The target is Protein EXORDIUM-like 6 (EXL6) from Arabidopsis thaliana: REPPSQIPNGTLDLSLLWYGQFTPTQKERVHDFIESLNFDAKEGLDPKVSAWWKVVESYQERFEVKDIYRQKKSNRTVAPRIKVKVVRSYVDEKMKYGKELTMGNGEKLVETAIGNMSKVVPVVLLSAQVRAHGVGFCDGTCQHNALAKIKGQKEPRRYIMVSNPEVECPGECAWPFHTADKGPRGMTYQPASGEVGADALVIQLATGLADLATNPDLTKSLFKSETTPYNDDVKKNHESSSMYIVDPATKCTRVFGSGAFPGFTGRIRVDPITGGAFNSHGINHLKFLIPSIWDPKTKSCWTPM

The starting design is a 98-residue minibinder: DKITVTVRVTDEGRTKTFKFTVDSPEEMREIMERIREIIEEMNPREVEITIHTSDPELAMKFAMIMVEMFRRMGFTEIYIHYKITNGKLTVEVEGERD

The site comprises a target loop running from Pro184 to Tyr189, a stretch of loop and strand from Ser258 to Gly275, and Met305. Residues numbered below 100 here always belong to the binder, and the rest to the target. The binder's fourth strand pairs with the target through backbone hydrogen bonds, Ile78 to Val270 and Ile80 to Ile268. Its second helix reaches from the target's Met187, touched by Met60, to Pro272 and Ile273, whose backbone forms hydrogen bonds with Arg71. Every structure and effect on binding described here comes from computation rather than experiment.

The first step puts phenylalanine in place of Thr76, and the design comes out behind in the prediction. Threonine at this fourth-strand position only grazes the target's Arg269 and Pro272, and the much larger ring does no more. Contacts appear around Pro184 and Arg185, but Ile80 and His81 lose their packing against Ile268 and Gly266, suggesting a less well seated strand. The starting design remains the incumbent, the best so far and the basis of the next step.

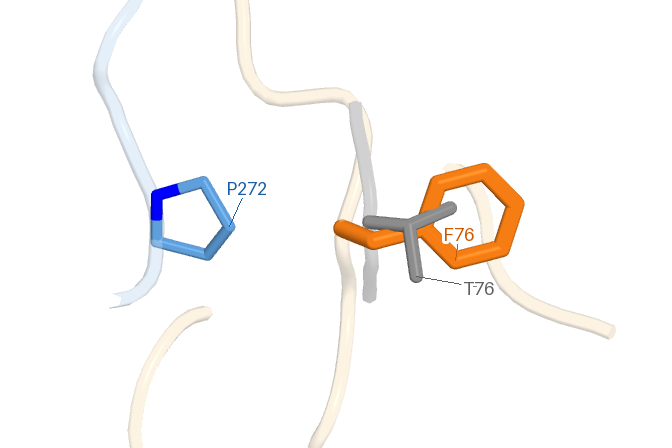
Phenylalanine in place of Thr76 near the target's Pro272, with the old side chain gray, the new one orange and the target blue. These views use one predicted model apiece and draw its polar contacts as dashes; the discussion ignores those that don't recur across predictions.

Phenylalanine in place of Met60, together with alanine in place of Val67, is predicted to strengthen binding. Both sit on the second helix. The ring keeps methionine's contacts with Gly186 and Met187 and extends to Thr188 and Tyr189, while alanine merely brushes Val270, against which valine packed. Glu77 also gains a salt bridge to Arg269. Wider coverage of the loop could be responsible, as could less crowding at Val270. Both substitutions are carried forward.

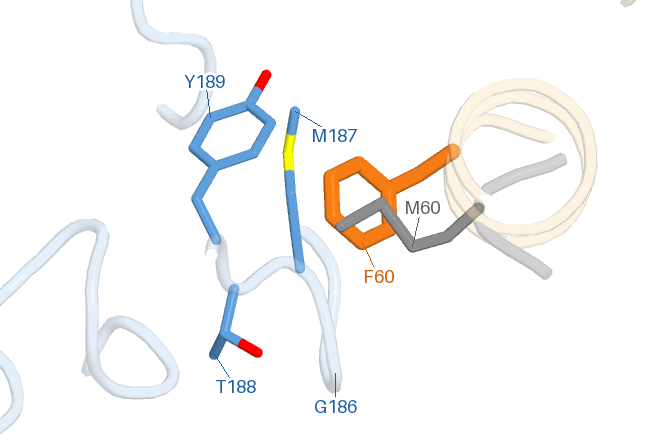
Phenylalanine in place of Met60, beside the target's Gly186, Met187, Thr188 and Tyr189.

With methionine in place of Lys61 and glutamate in place of Ile65, predicted binding is essentially unchanged. Neither helix position has a lasting contact with the target before or after, which may be why the shift in charge matters so little. The incumbent stays.

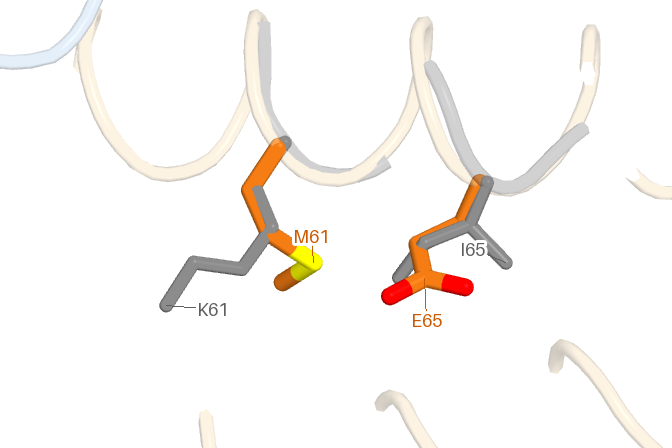
Methionine in place of Lys61 and glutamate in place of Ile65, with no target residue near enough to draw.

The next step combines aspartate in place of Glu57, tyrosine in place of Phe60, leucine in place of Met64 and tryptophan in place of Ile84. It comes out behind in the prediction and is dropped. Tyrosine adds hydrogen bonds to the backbone of Thr188 and Tyr189, while leucine and tryptophan keep their predecessors' partners, Tyr189 and Phe261. The shorter aspartate bonds to the backbone of Arg185 and Gly186 but gives up glutamate's salt bridge to Arg185. That loss may contribute, though no substitution is isolated; extra hydrogen bonds alone do not guarantee a gain.

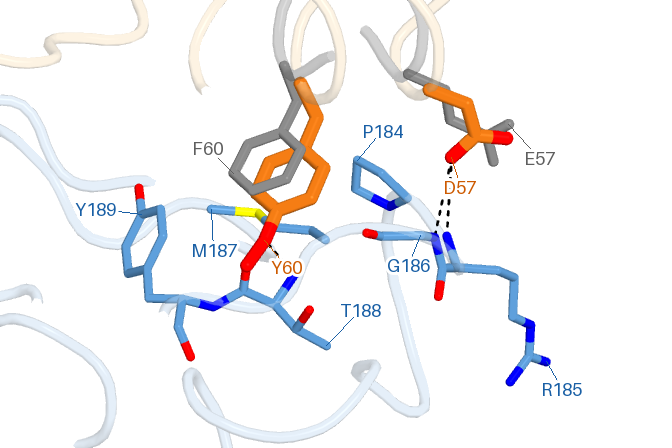
Tyrosine in place of Phe60 and aspartate in place of Glu57, along the target loop from Pro184 to Tyr189.

Threonine in place of Arg71, leucine in place of Thr76 and isoleucine in place of Tyr82 are together predicted to weaken binding greatly. In the incumbent, Arg71 holds the backbone of Pro272 and Ile273, Thr76 skims Pro272, and Tyr82 lies against Met187, Phe261 and Phe264. The variant cannot be placed reliably, so its contacts are unknown. One plausible cause is that threonine is too short to replace arginine's hydrogen bonds. Nothing is kept.

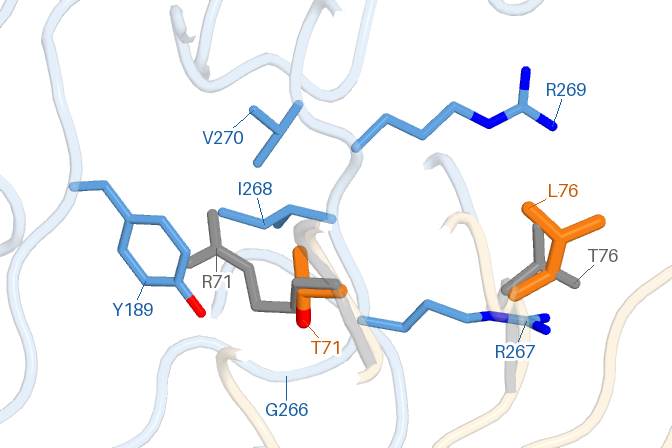
Threonine in place of Arg71 and leucine in place of Thr76, with the old binder overlaid on the new pose near the target's Tyr189 and Gly266 to Val270.

A design with glutamate in place of Ile65, alanine in place of Glu68, tryptophan in place of Glu77 and glutamate in place of Tyr79 comes out slightly ahead in the prediction. The two helix positions stay clear of the target, so the strand is the likelier source. There, Trp77 trades a salt bridge with Arg269 for packing against it, a common arrangement for aromatic rings and arginine. Glu79 retains tyrosine's contacts with Arg267, Arg269 and Met305 and adds a salt bridge to Arg267. Elsewhere, Tyr82 gains a hydrogen bond to Tyr189, but Glu94 loses its bridge to Arg267 and His81 its bond to Ser258. These trades may explain the small margin. All four substitutions enter the incumbent.

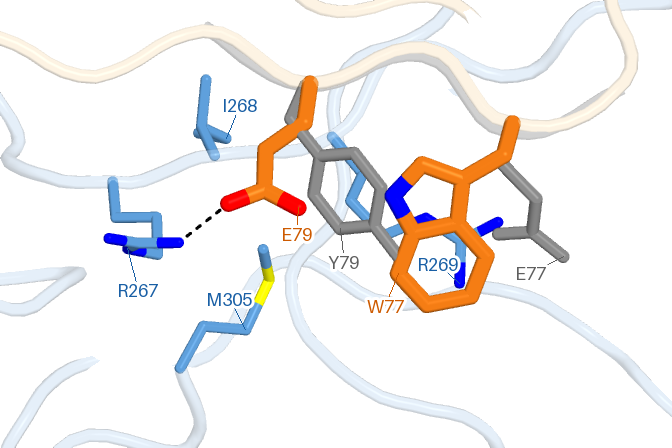
Glutamate in place of Tyr79 and tryptophan in place of Glu77, with the target's Arg267, Ile268, Arg269 and Met305.

Restoring glutamate in place of Ala68 leaves the prediction level. Neither side chain engages the target steadily, although Ile80 picks up packing against Ile268. Alanine here therefore seems to have added little to the previous gain, but it stays with the incumbent.

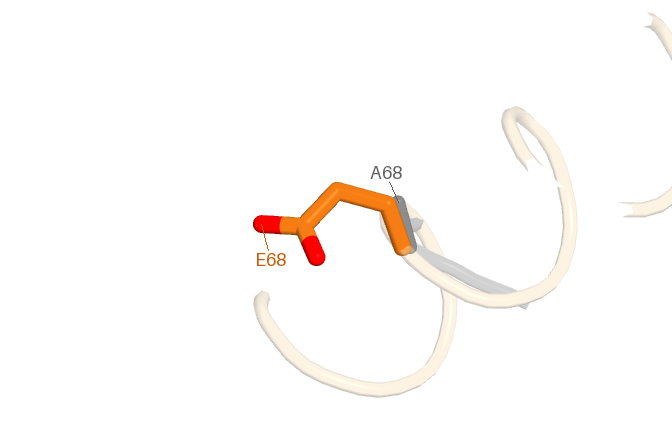
Glutamate in place of Ala68, with no target residue within drawing range.

Pairing glutamate in place of Ala68 with tyrosine in place of His81 makes no appreciable difference to predicted binding. Position 68 remains out of contact, and tyrosine rests against Arg267 as histidine did, so either ring appears to serve. Arg71 gains a hydrogen bond to the backbone of Asp271, while Tyr82 loses its bond to Tyr189. Neither substitution is retained.

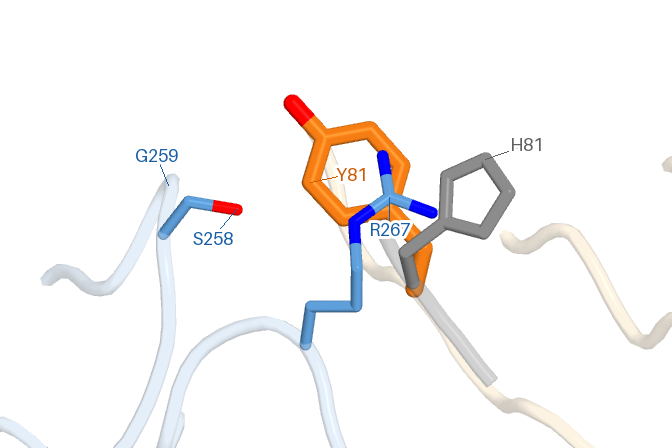
Tyrosine in place of His81, near the target's Ser258, Gly259 and Arg267.

Glutamate in place of Ala68, now with leucine in place of Ile80, roughly ties with the incumbent in the prediction. Leucine preserves the backbone hydrogen bond to Ile268 and the contact with Val270, and adds packing against Ile268. Strand pairing uses main-chain atoms, which probably helps it tolerate a similar aliphatic side chain. The incumbent is unchanged.

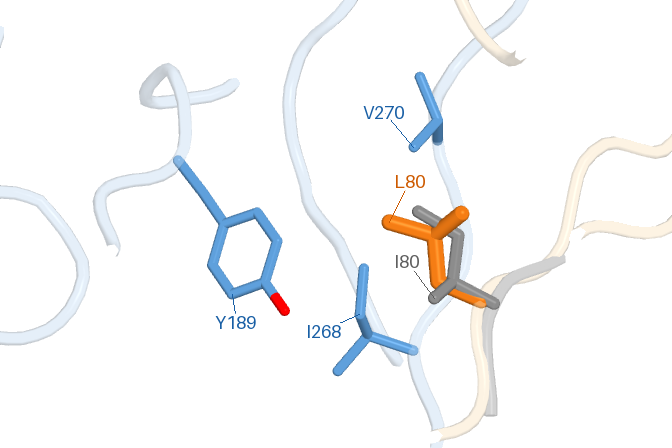
Leucine in place of Ile80, among the target's Tyr189, Ile268 and Val270.

Methionine in place of Phe60 and isoleucine in place of Tyr82 bring the design out ahead in the prediction. Methionine lies against Tyr189, whereas the ring was touching Gly186 and Met187. Isoleucine keeps the contact with Phe264 but cannot form tyrosine's hydrogen bond to Tyr189, and His81 regains its bond to Ser258. Slimmer side chains may fit this aromatic patch better, though the contacts do not settle the matter. Both are carried forward. Isoleucine at 82 also featured in the earlier large loss, which now points more toward the changes at 71 and 76.

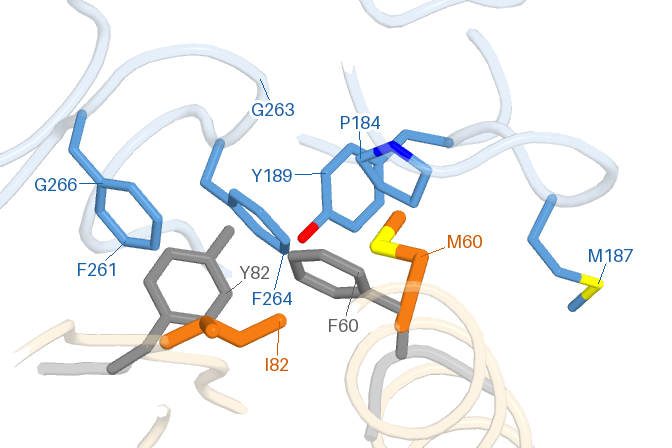
Isoleucine in place of Tyr82 and methionine in place of Phe60, with target residues including Met187, Tyr189, Phe261 and Phe264.

A step with methionine in place of Lys61, valine in place of Ala67 and glutamate in place of Ala68 is predicted to weaken binding, and is discarded. Lys61 now touches Met187, a contact that methionine lacks. Alanine already reaches Val270, so the bulkier, branched valine may displace the helix. In keeping with such a shift, Pro56 loses Phe264 and Glu57 loses Pro184 and Arg185. Either position 61 or 67 could be responsible.

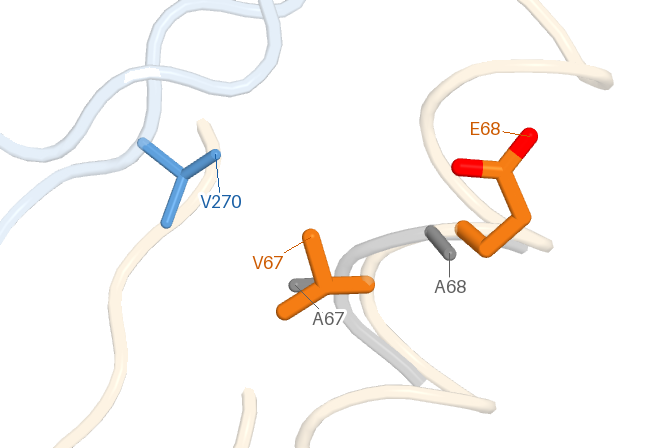
Valine in place of Ala67 and glutamate in place of Ala68, with the target's Val270.

With histidine in place of Arg71, isoleucine in place of Thr76 and aspartate in place of Trp77, the design falls far behind in the prediction. No trustworthy pose emerges to compare with Arg71's backbone bonds or Trp77's packing against Arg269. Both large losses remove Arg71, suggesting that its reach and hydrogen-bond donors anchor the helix. Both also replace Thr76 with a hydrophobic residue, however, so the two causes cannot be separated. The incumbent stands.

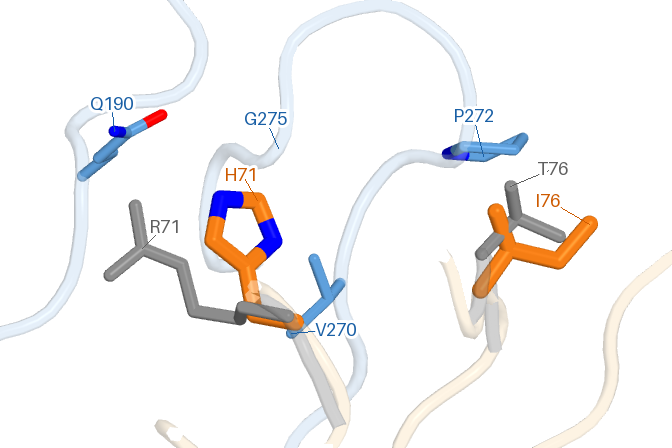
Histidine in place of Arg71 and isoleucine in place of Thr76, with the old binder overlaid on the new pose near the target's Gln190, Val270, Pro272 and Gly275.

Isoleucine in place of Glu65, glutamate in place of Ala68 and tyrosine in place of Ile82 are predicted to weaken binding. Only position 82 touches the target, and earlier changes at 65 and 68 mattered little, so tyrosine is the likeliest cause. It keeps Phe264 and recovers the hydrogen bond to Tyr189, but Ala67 loses Val270 and His81 loses Ser258. The ring may be accommodated at the expense of fit elsewhere. None of the three is adopted.

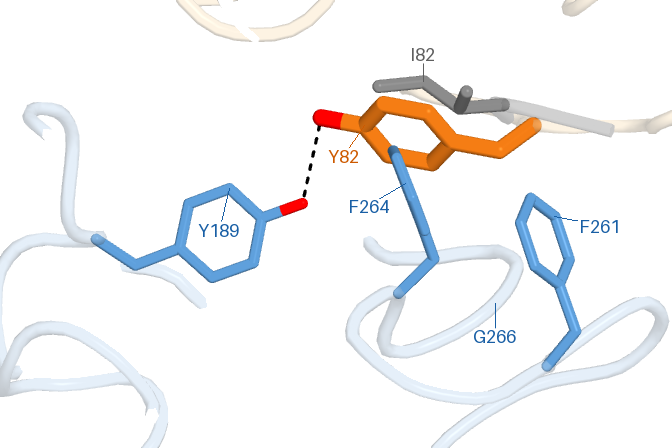
Tyrosine in place of Ile82, with the target's Tyr189, Phe261, Phe264 and Gly266.

Predicted binding holds steady with glutamine in place of Glu57, leucine in place of Lys83 and tryptophan in place of Ile84. Glutamine keeps the contact with Pro184 and the hydrogen bond to Arg185's backbone, neither of which requires a charge. Position 83 stays at the fringe of the interface, and tryptophan meets Phe261 as isoleucine did, finding no new partner for its bulk. The incumbent is retained.

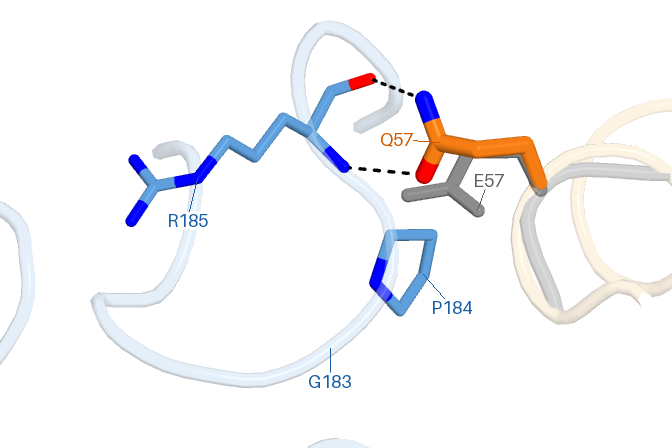
Glutamine in place of Glu57, beside the target's Gly183, Pro184 and Arg185.

The best design overall comes out far ahead of the start in the prediction, with a confidently modelled interface. It carries Glu65, Ala67, Ala68, Trp77, Glu79 and Ile82, while position 60 has returned to methionine.

Its sequence is: DKITVTVRVTDEGRTKTFKFTVDSPEEMREIMERIREIIEEMNPREVEITIHTSDPELAMKFAMEMAAMFRRMGFTWIEIHIKITNGKLTVEVEGERD

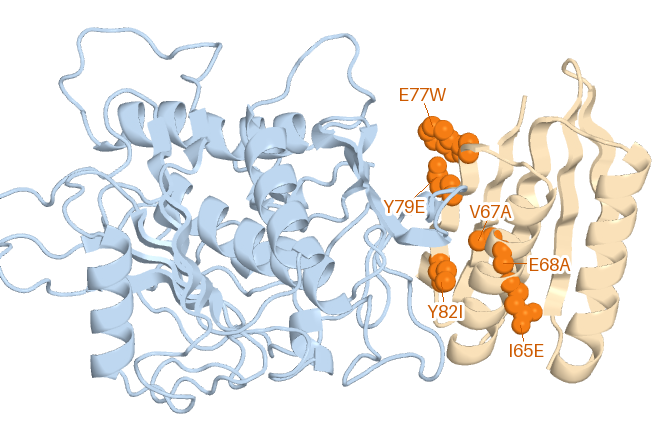
The final complex, with the target pale blue, the binder pale orange and side chains that differ from the start as orange spheres.

Against this target, the predictions favor a binder strand paired with Ile268 and Val270, with isoleucine at 78 and isoleucine or leucine at 80. Tryptophan at 77 and glutamate at 79, facing Arg269 and Arg267, belong to a slightly favored combination, and histidine or tyrosine serves at 81. The patch formed by Met187, Tyr189, Phe261 and Phe264 appears to suit moderately sized hydrophobic residues: methionine at 60 and 64, and isoleucine at 82 and 84. On the helix, the favored pattern is glutamate or glutamine at 57, lysine at 61, a small alanine at 67 opposite Val270, and arginine at 71 to reach the backbone of Pro272 and Ile273.

The predictions argue most strongly against replacing Arg71 and Thr76 together, and they also disfavor phenylalanine at 76. Valine at 67 and tyrosine at 82 look worth avoiding too, though that evidence comes from combined substitutions. Positions 65 and 68, which lack steady contact with the target, offer little predicted gain.